# Side-chain changes in a nanobody designed against a YafQ family toxin

The target was a bacterial YafQ family toxin of a type II toxin-antitoxin system.

Target sequence: MMKIRFKKSFWKYYAKLTSKQRKAVDRAIVIFRKDPFSPKLRNHSLRGKLSDERSIVAGYDLRIIFREEGGYCLVIMITVGTHDEVYK

Starting nanobody, numbered sequentially along the chain: QVQLQESGGGSVQAGGSLRLSCVASGSIRGPLLMDWYRQAPGKQRELVAGIFSTGLKDYGDFVKGRFTISRDNAKNTVYLQMDSLKPEDTAVYYCAAFILTPSGDVYRYWGHGTQVTVSS

Computed backbone of the complex, before any changes:
């Protein structure tokens, strides 16, 4: 079973989202728990082959940044935000 | 400080119903995601249902409409209505939650579990 953990920074930014944005993030988490490779998530690595961080789409202009270990045995949700907020 | 307490487990014959409750207590601002998990002997723990503070619900595929999750935000309580129970639903059912505390921190909490036994 995939174990998902969340960093404090994830929930800090989640709490600042609008109600509509939080629902979109929740839907992305639901999809991710069933299949992290769902095409709907557009799961991809950041900064090419050297980065251990990954991104999924979590609504209009929203991204979740995460790291996985052991072929998705452990997933750490790091942060959530707009493109500009998460790629600085 | 923060505790999750399950109740409502027990024994029932196949086709029967049970309603589980999980109460979050302590110094909290509210649960952000509340889940029910189950674990049968010799099997891995699996997600049964989850409900977000937004009201969005998620169910394990095996549920197939038989279970309904709901929450009462005023009481920090989540419910699992289990209908059309089958012997394969026999397991310990655990409540788990990501809970926001007054300090702004979010932590993962687990209940002690409640036994559900469905006899044929």
């Amino acid at each position: 079973m995939m174990k998902i953990r969340f960093k404090k920074s994830f929930w800090k930014y989640y709490a600042k989202l609008t109600s509509k944005q939080r629902k979109a993030v929740d839907r992305a988490i639901v999809i991710f728990r069933k299949d992290p490779f769902s095409p709907k998530l557009r799961n991809h690595s950041l900064r090419g082959k050297l980065s251990d961080e990954r991104s999924i789409v979590a609504g209009y202009d929203l991204r979740i940044i995460f790291r996985e270990e052991g072929g998705y045995c452990l997933v750490i949700m790091i942060t959530v935000g707009t493109h500009d907020e998460v790629y600085k | 400080q923060v505790q999750l307490q399950e109740s409502g487990g027990g024994s029932v014959q196949a086709g029967g119903s049970l309603r589980l409750s999980c109460v979050a207590s302590g110094s909290i601002r509210g649960p952000l995601l509340m889940d029910w998990y189950r674990q049968a002997p010799g099997k891995q723990r699996e997600l049964v249902a989850g409900i977000f503070s937004t009201g969005l619900k998620d169910y394990g595929d095996f549920v197939k409409g038989r279970f309904t999750i709901s929450r009462d935000n005023a009481k920090n309580t989540v419910y699992l209505q289990m209908d059309s129970l089958k012997p394969e639903d026999t397991a310990v059912y655990y409540c788990a939650a990501f809970i926001l505390t007054p300090s702004g921190d979010v932590y993962r909490y687990w209940g002690h579990g409640t036994q559900v036994t469905v006899s044929s």

Nothing was measured in the laboratory: all structures and outcomes came from computational prediction.

## Aromatic contacts of CDR2 and CDR3

The Phe52→Val variant was predicted to bind the target far worse than the parent sequence. In the parent, this CDR2 ring lay against Asp26, Ile29 and Val30 on a target helix, whereas the variant could not be placed reliably. Valine is also hydrophobic, but was probably too short to cover that patch.

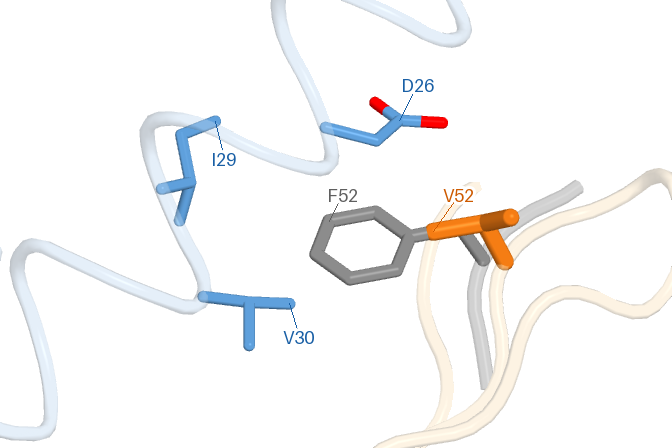
Phe52→Val overlaid beside target Asp26, Ile29 and Val30, with the old side chain gray, the new one orange and target residues blue. Throughout, dashed lines are the polar contacts of just the one model drawn; the discussion ignores those that don't recur across predictions.

With Phe98→Val and Val106→Tyr together in CDR3, binding was expected to decrease. Phe98 had rested on target Phe6, but Val98 touched target Trp11 instead, which Tyr106 also contacted as Val106 had. Losing the contact between two aromatic rings was a plausible cost, although neither change was tested alone.

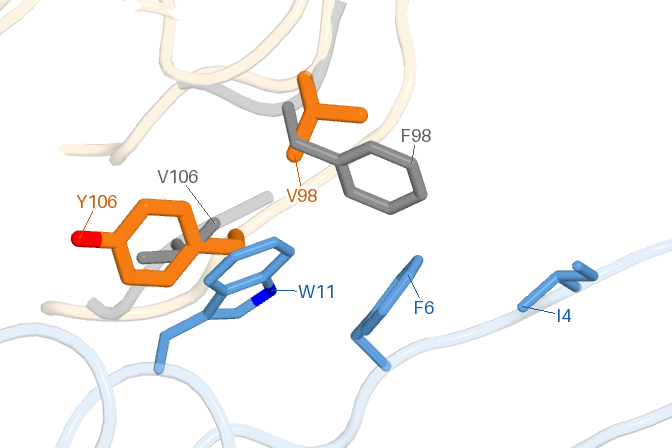
Phe98→Val and Val106→Tyr with target Ile4, Phe6 and Trp11.

## Polar contacts and their neighbors

The Leu33→Tyr and Thr54→Tyr changes seemed to hurt predicted binding severely, leaving no dependable model of the complex. Leu33 in CDR1 had only grazed target Arg33. Thr54 in CDR2 had nestled against target Arg22 and Lys23 and formed a hydrogen bond to target Asp26, an arrangement that a long phenolic side chain was unlikely to reproduce.

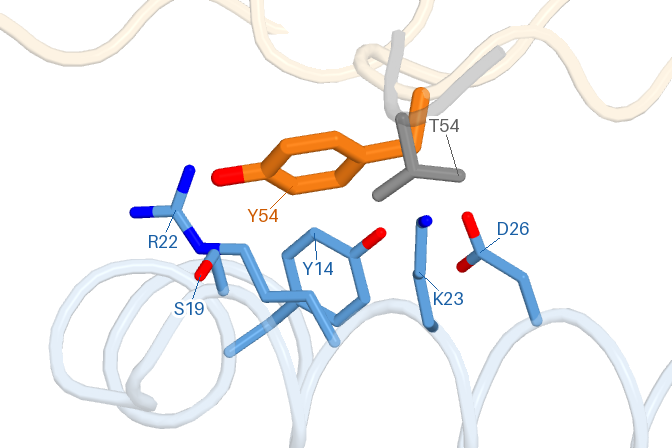
Thr54→Tyr among target Tyr14, Ser19, Arg22, Lys23 and Asp26.

With Asp35→Ser and Val106→Thr, the binder appeared in the model to bind much less tightly, and its position became uncertain. Serine removed the CDR1 charge that had formed a salt bridge with target Arg33, while threonine put a hydroxyl where valine had met target Trp11. Either could have been responsible.

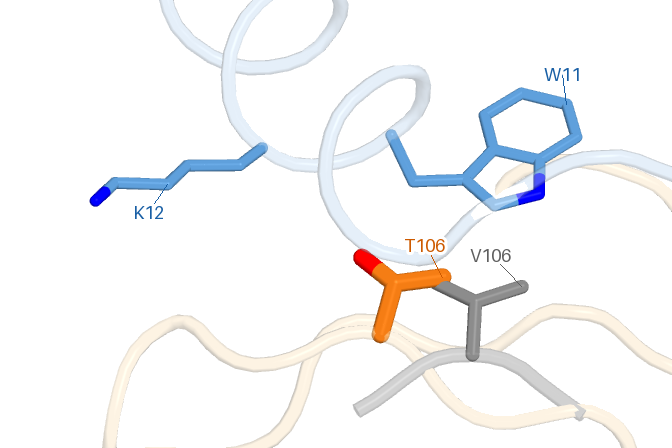
Val106→Thr near target Trp11 and Lys12.

Once Thr54→Arg was introduced alone, the predicted interaction weakened sharply, and no reliable arrangement emerged. Arginine might in principle have paired with target Asp26, but it also brought bulk and positive charge next to target Arg22 and Lys23. The site appeared better suited to the small, neutral threonine.

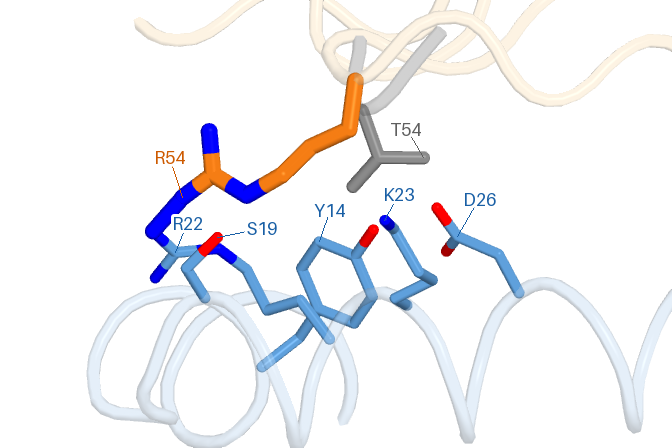
Thr54→Arg among target Tyr14, Ser19, Arg22, Lys23 and Asp26.

Per the model, Phe52→Glu with Asp105→Ser probably impaired recognition severely, and the complex could not be modelled with confidence. Glutamate replaced the ring covering target Ile29 and Val30 with a charge that target Asp26 could repel. Serine also removed the CDR3 carboxylate that had paired with target Lys8.

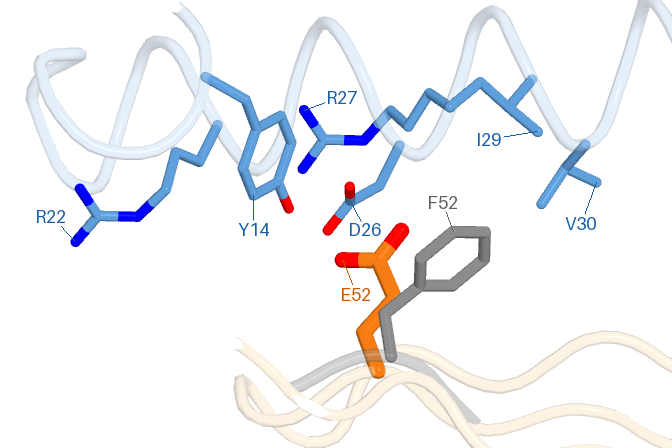
Phe52→Glu overlaid near target Arg22, Asp26, Arg27, Ile29 and Val30.

The variant carrying Tyr59→Trp and Asp105→Tyr was predicted to bind worse. Position 59 in CDR2 kept its hydrogen bond to target Lys34, which was made through the backbone. Tyr105 lay against target Lys8 and hydrogen-bonded to it in place of the salt bridge. The lost charge pairing may have mattered, though an effect of Trp59 could not be excluded.

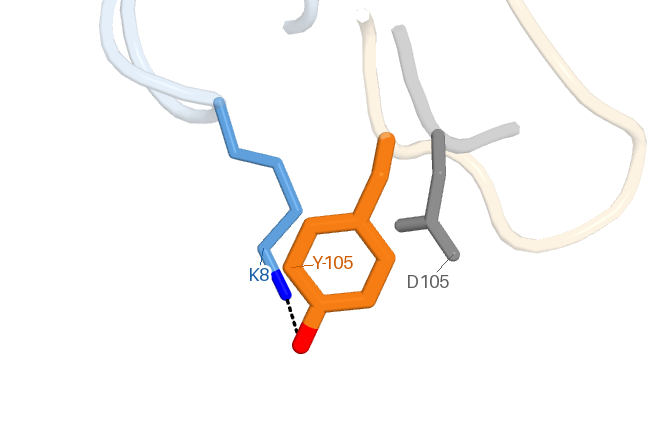
Asp105→Tyr beside target Lys8.

Following Leu56→Trp and Phe98→Val, binding was expected to fall steeply, and the binder had no well-defined placement. Leu56 in CDR2 had fitted against target Asp26 and Arg27, where an indole may have been too large. Val98 again removed the ring that had contacted target Phe6.

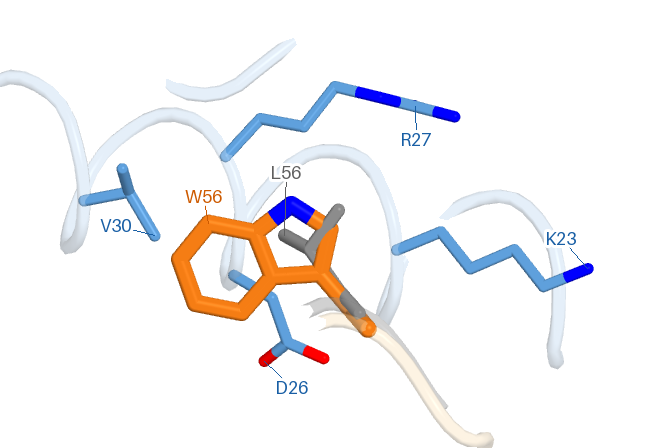
Leu56→Trp overlaid near target Lys23, Asp26, Arg27 and Val30.

## Around target Phe6, Trp11 and Asp26

The Val106→Ile and Arg108→Leu changes in CDR3 seemed to help predicted binding. Val106 had contacted only target Trp11, whereas isoleucine, one carbon larger, also reached target Phe6. Position 108 made no consistent contact before or after. Fuller coverage of the aromatic patch was the likelier explanation, but the pair was not separated, and both changes entered the parent sequence.

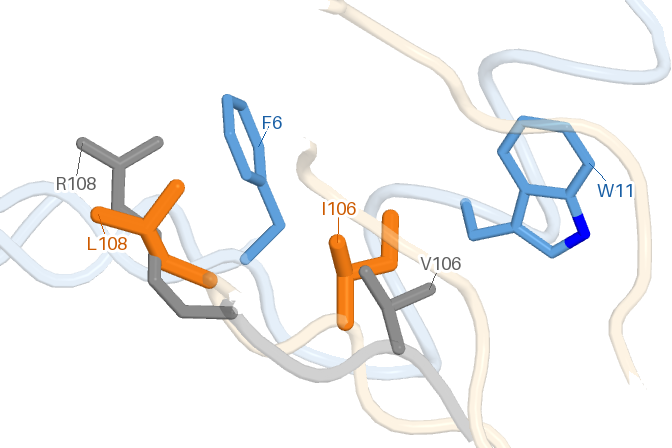
Overlay of Val106→Ile and Arg108→Leu with target Phe6 and Trp11.

With Leu33→Tyr and Leu100→Ile, the binder appeared in the model to bind far less tightly than this new parent, and could not be positioned reliably. Leu33 had only brushed target Arg33, and Leu100 in CDR3 had no persistent contact, so the contacts did not explain the result. Both variants containing Tyr33 fared very poorly, perhaps because it disturbed the binder's own loops.

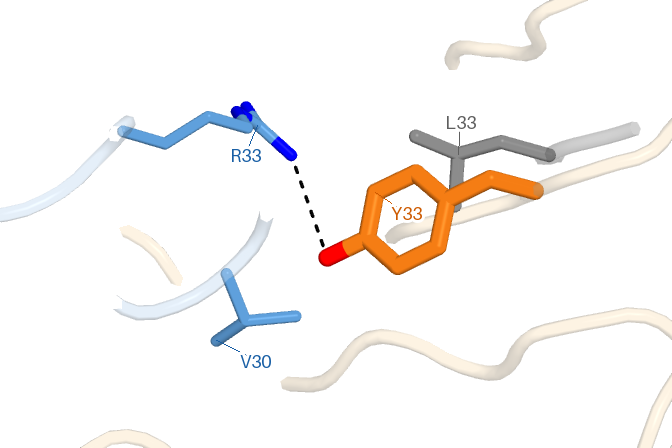
Leu33→Tyr near target Val30 and Arg33.

Once Thr54→Ser and Leu56→Phe were introduced, the predicted interaction weakened. Ser54 kept the hydrogen bond to target Asp26 but, lacking threonine's methyl group, lost the packing against target Arg22 and Lys23. Phe56 added target Val30 to its contacts with Asp26 and Arg27, yet that wider reach brought no net benefit.

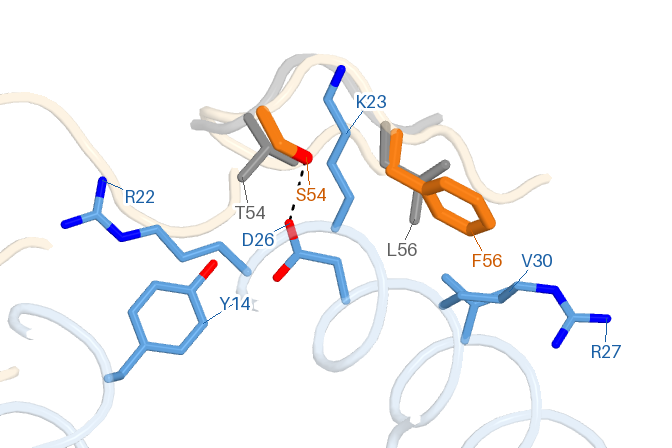
Thr54→Ser and Leu56→Phe with target Arg22, Lys23, Asp26, Arg27 and Val30.

Per the model, Leu32→Phe in CDR1 probably enhanced recognition of the target. Leucine had touched only target Trp11, whereas phenylalanine lay against target Phe6, Trp11 and Tyr14, apparently filling out an aromatic cluster. The binder's framework Arg45 also gained a contact with target Met1. This single change was retained in the parent sequence.

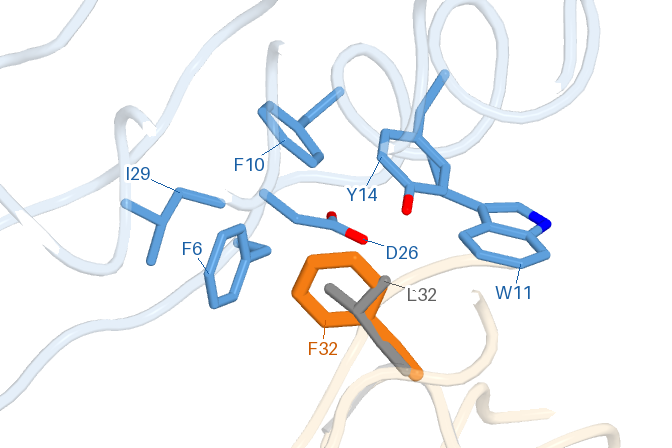
Leu32→Phe among target Phe6, Phe10, Trp11, Tyr14, Asp26 and Ile29.

The variant combining Phe52→Asp and Phe98→Val was predicted to bind far worse, with no trustworthy model of the complex. It removed both the ring over target Ile29 and Val30 and the ring on target Phe6. Aspartate probably compounded the loss by placing a negative charge near target Asp26.

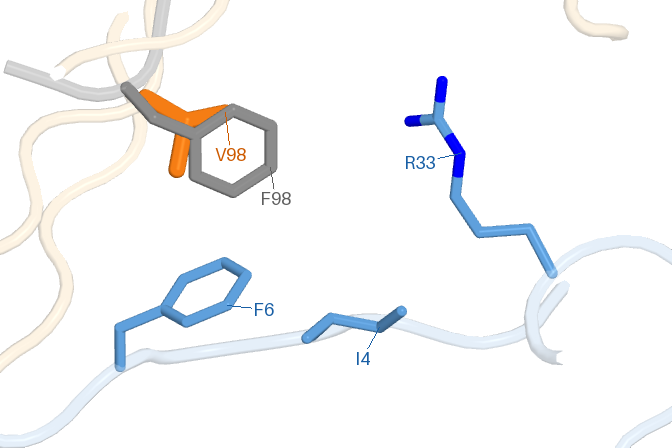
Phe98→Val overlaid near target Ile4, Phe6 and Arg33.

With Phe52→Thr and Phe98→Asp, binding was expected to decrease greatly. Thr52 touched target Asp26 but no longer reached Ile29 or Val30, and Asp98 stayed against target Phe6, a poor partner for a carboxylate. Binder Leu33 and Thr54 gained packing against target Phe6 and Asp26, respectively. However, binder Leu47 and Asp58 lost their contacts with target Arg33, and binder Asp61 lost its salt bridge to target Lys34, suggesting a wider shift of the interface.

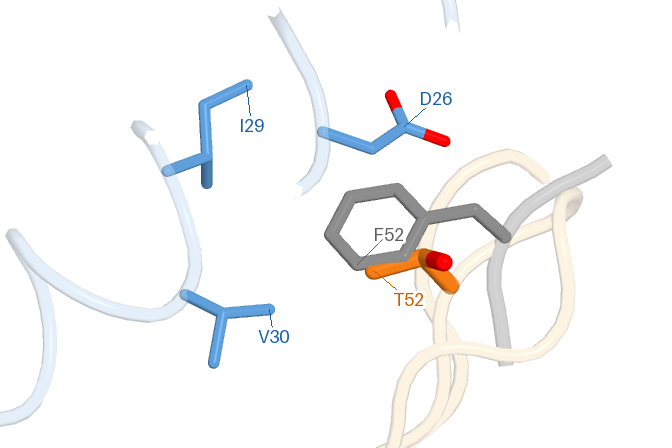
Phe52→Thr beside target Asp26, Ile29 and Val30.

## CDR2 along the target helix

The Leu56→Val and Asp58→Asn changes seemed to help predicted binding. Val56 kept leucine's contacts with target Asp26 and Arg27 and added target Lys23. Asn58 stayed against target Val30 but gave up the salt bridge to target Arg33, and the contact between binder Arg45 and target Met1 disappeared. The compact valine may have seated the loop better, or a neutral amide may have suited target Val30. Their contributions were not separated, and both were carried into the parent sequence.

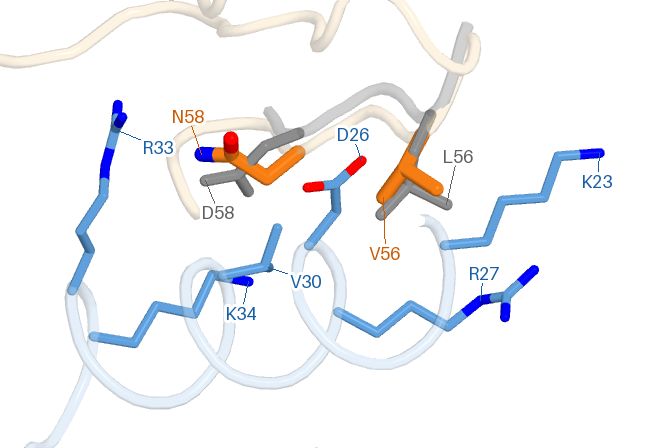
Leu56→Val and Asp58→Asn with target Lys23, Asp26, Arg27, Val30, Arg33 and Lys34.

With Asn58→Tyr and Tyr59→Gly, the binder appeared in the model to bind less tightly. Tyr58 kept the contact with target Val30, and both it and framework Tyr37 gained hydrogen bonds to target Arg33. Gly59 lost the faint contact that tyrosine had made with target Lys34, and the salt bridge from binder Asp61 to that lysine also vanished. This loss, or added flexibility from glycine, may have outweighed the new bonds.

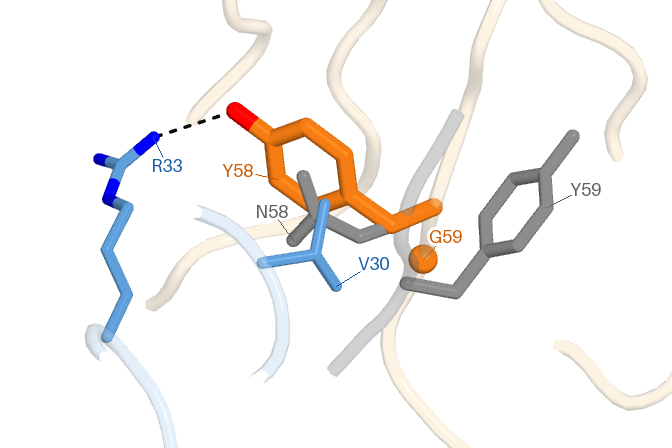
Asn58→Tyr and Tyr59→Gly with target Val30 and Arg33.

Once Asp35→Trp and Asn58→Trp were introduced, the predicted interaction weakened drastically, and no credible placement remained. Trp35 removed the charge that had paired with target Arg33, and Trp58 replaced a small side chain against target Val30. Two indoles may also have crowded this part of the helix.

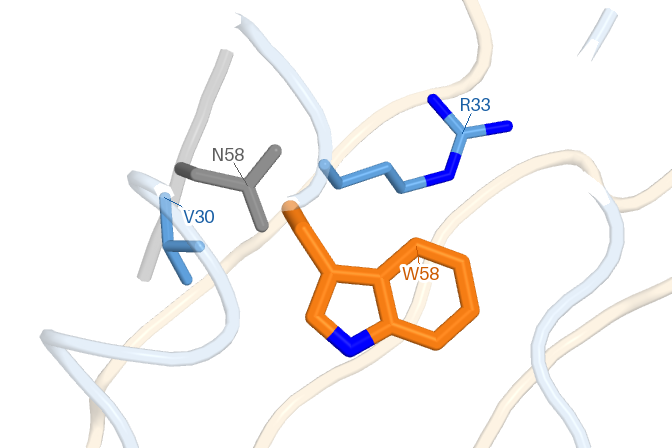
Asn58→Trp near target Val30 and Arg33.

## What the target wants from a binder

The best design combined Leu32→Phe, Leu56→Val, Asp58→Asn, Val106→Ile and Arg108→Leu. It had a confidently modelled interface and was predicted to bind far better than the starting nanobody.

Final sequence: QVQLQESGGGSVQAGGSLRLSCVASGSIRGPFLMDWYRQAPGKQRELVAGIFSTGVKNYGDFVKGRFTISRDNAKNTVYLQMDSLKPEDTAVYYCAAFILTPSGDIYLYWGHGTQVTVSS

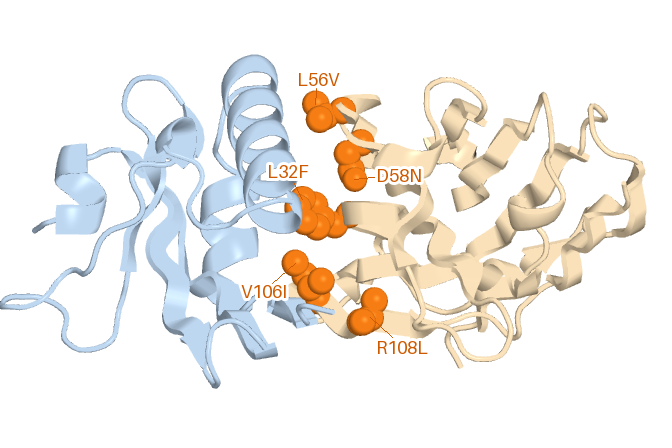
The final complex, with the target pale blue, the binder pale orange and side chains that differ from the start as orange spheres.

The predictions favored broad hydrophobic coverage of the target's aromatic patch. Binder Phe32 contacted target Phe6, Trp11 and Tyr14, Ile106 bridged target Phe6 and Trp11, Phe98 covered target Ile4 and Phe6, and Leu100 met target Trp11. At the margins, the backbone of binder Ser103 hydrogen-bonded to target Lys8, and binder Tyr37 lay against target Met1.

Along the target helix, the predictions favored one aromatic ring among compact side chains. Binder Phe52 covered target Asp26, Ile29 and Val30, while Thr54 supplied both a hydrogen bond and close packing. Small residues such as Val56 and Asn58 suited the neighboring positions. Binder Asp35 and Asp61 balanced target Arg33 and Lys34, whereas a charge at binder position 58 proved dispensable.

The predictions disfavored small or acidic replacements for binder Phe52 and Phe98, bulky residues at binder positions 33, 54, 56 and 58, and loss of the acids at 35 and 105. Only the effects of Leu32→Phe, Phe52→Val and Thr54→Arg were isolated, so the other preferences remained inferences from paired changes.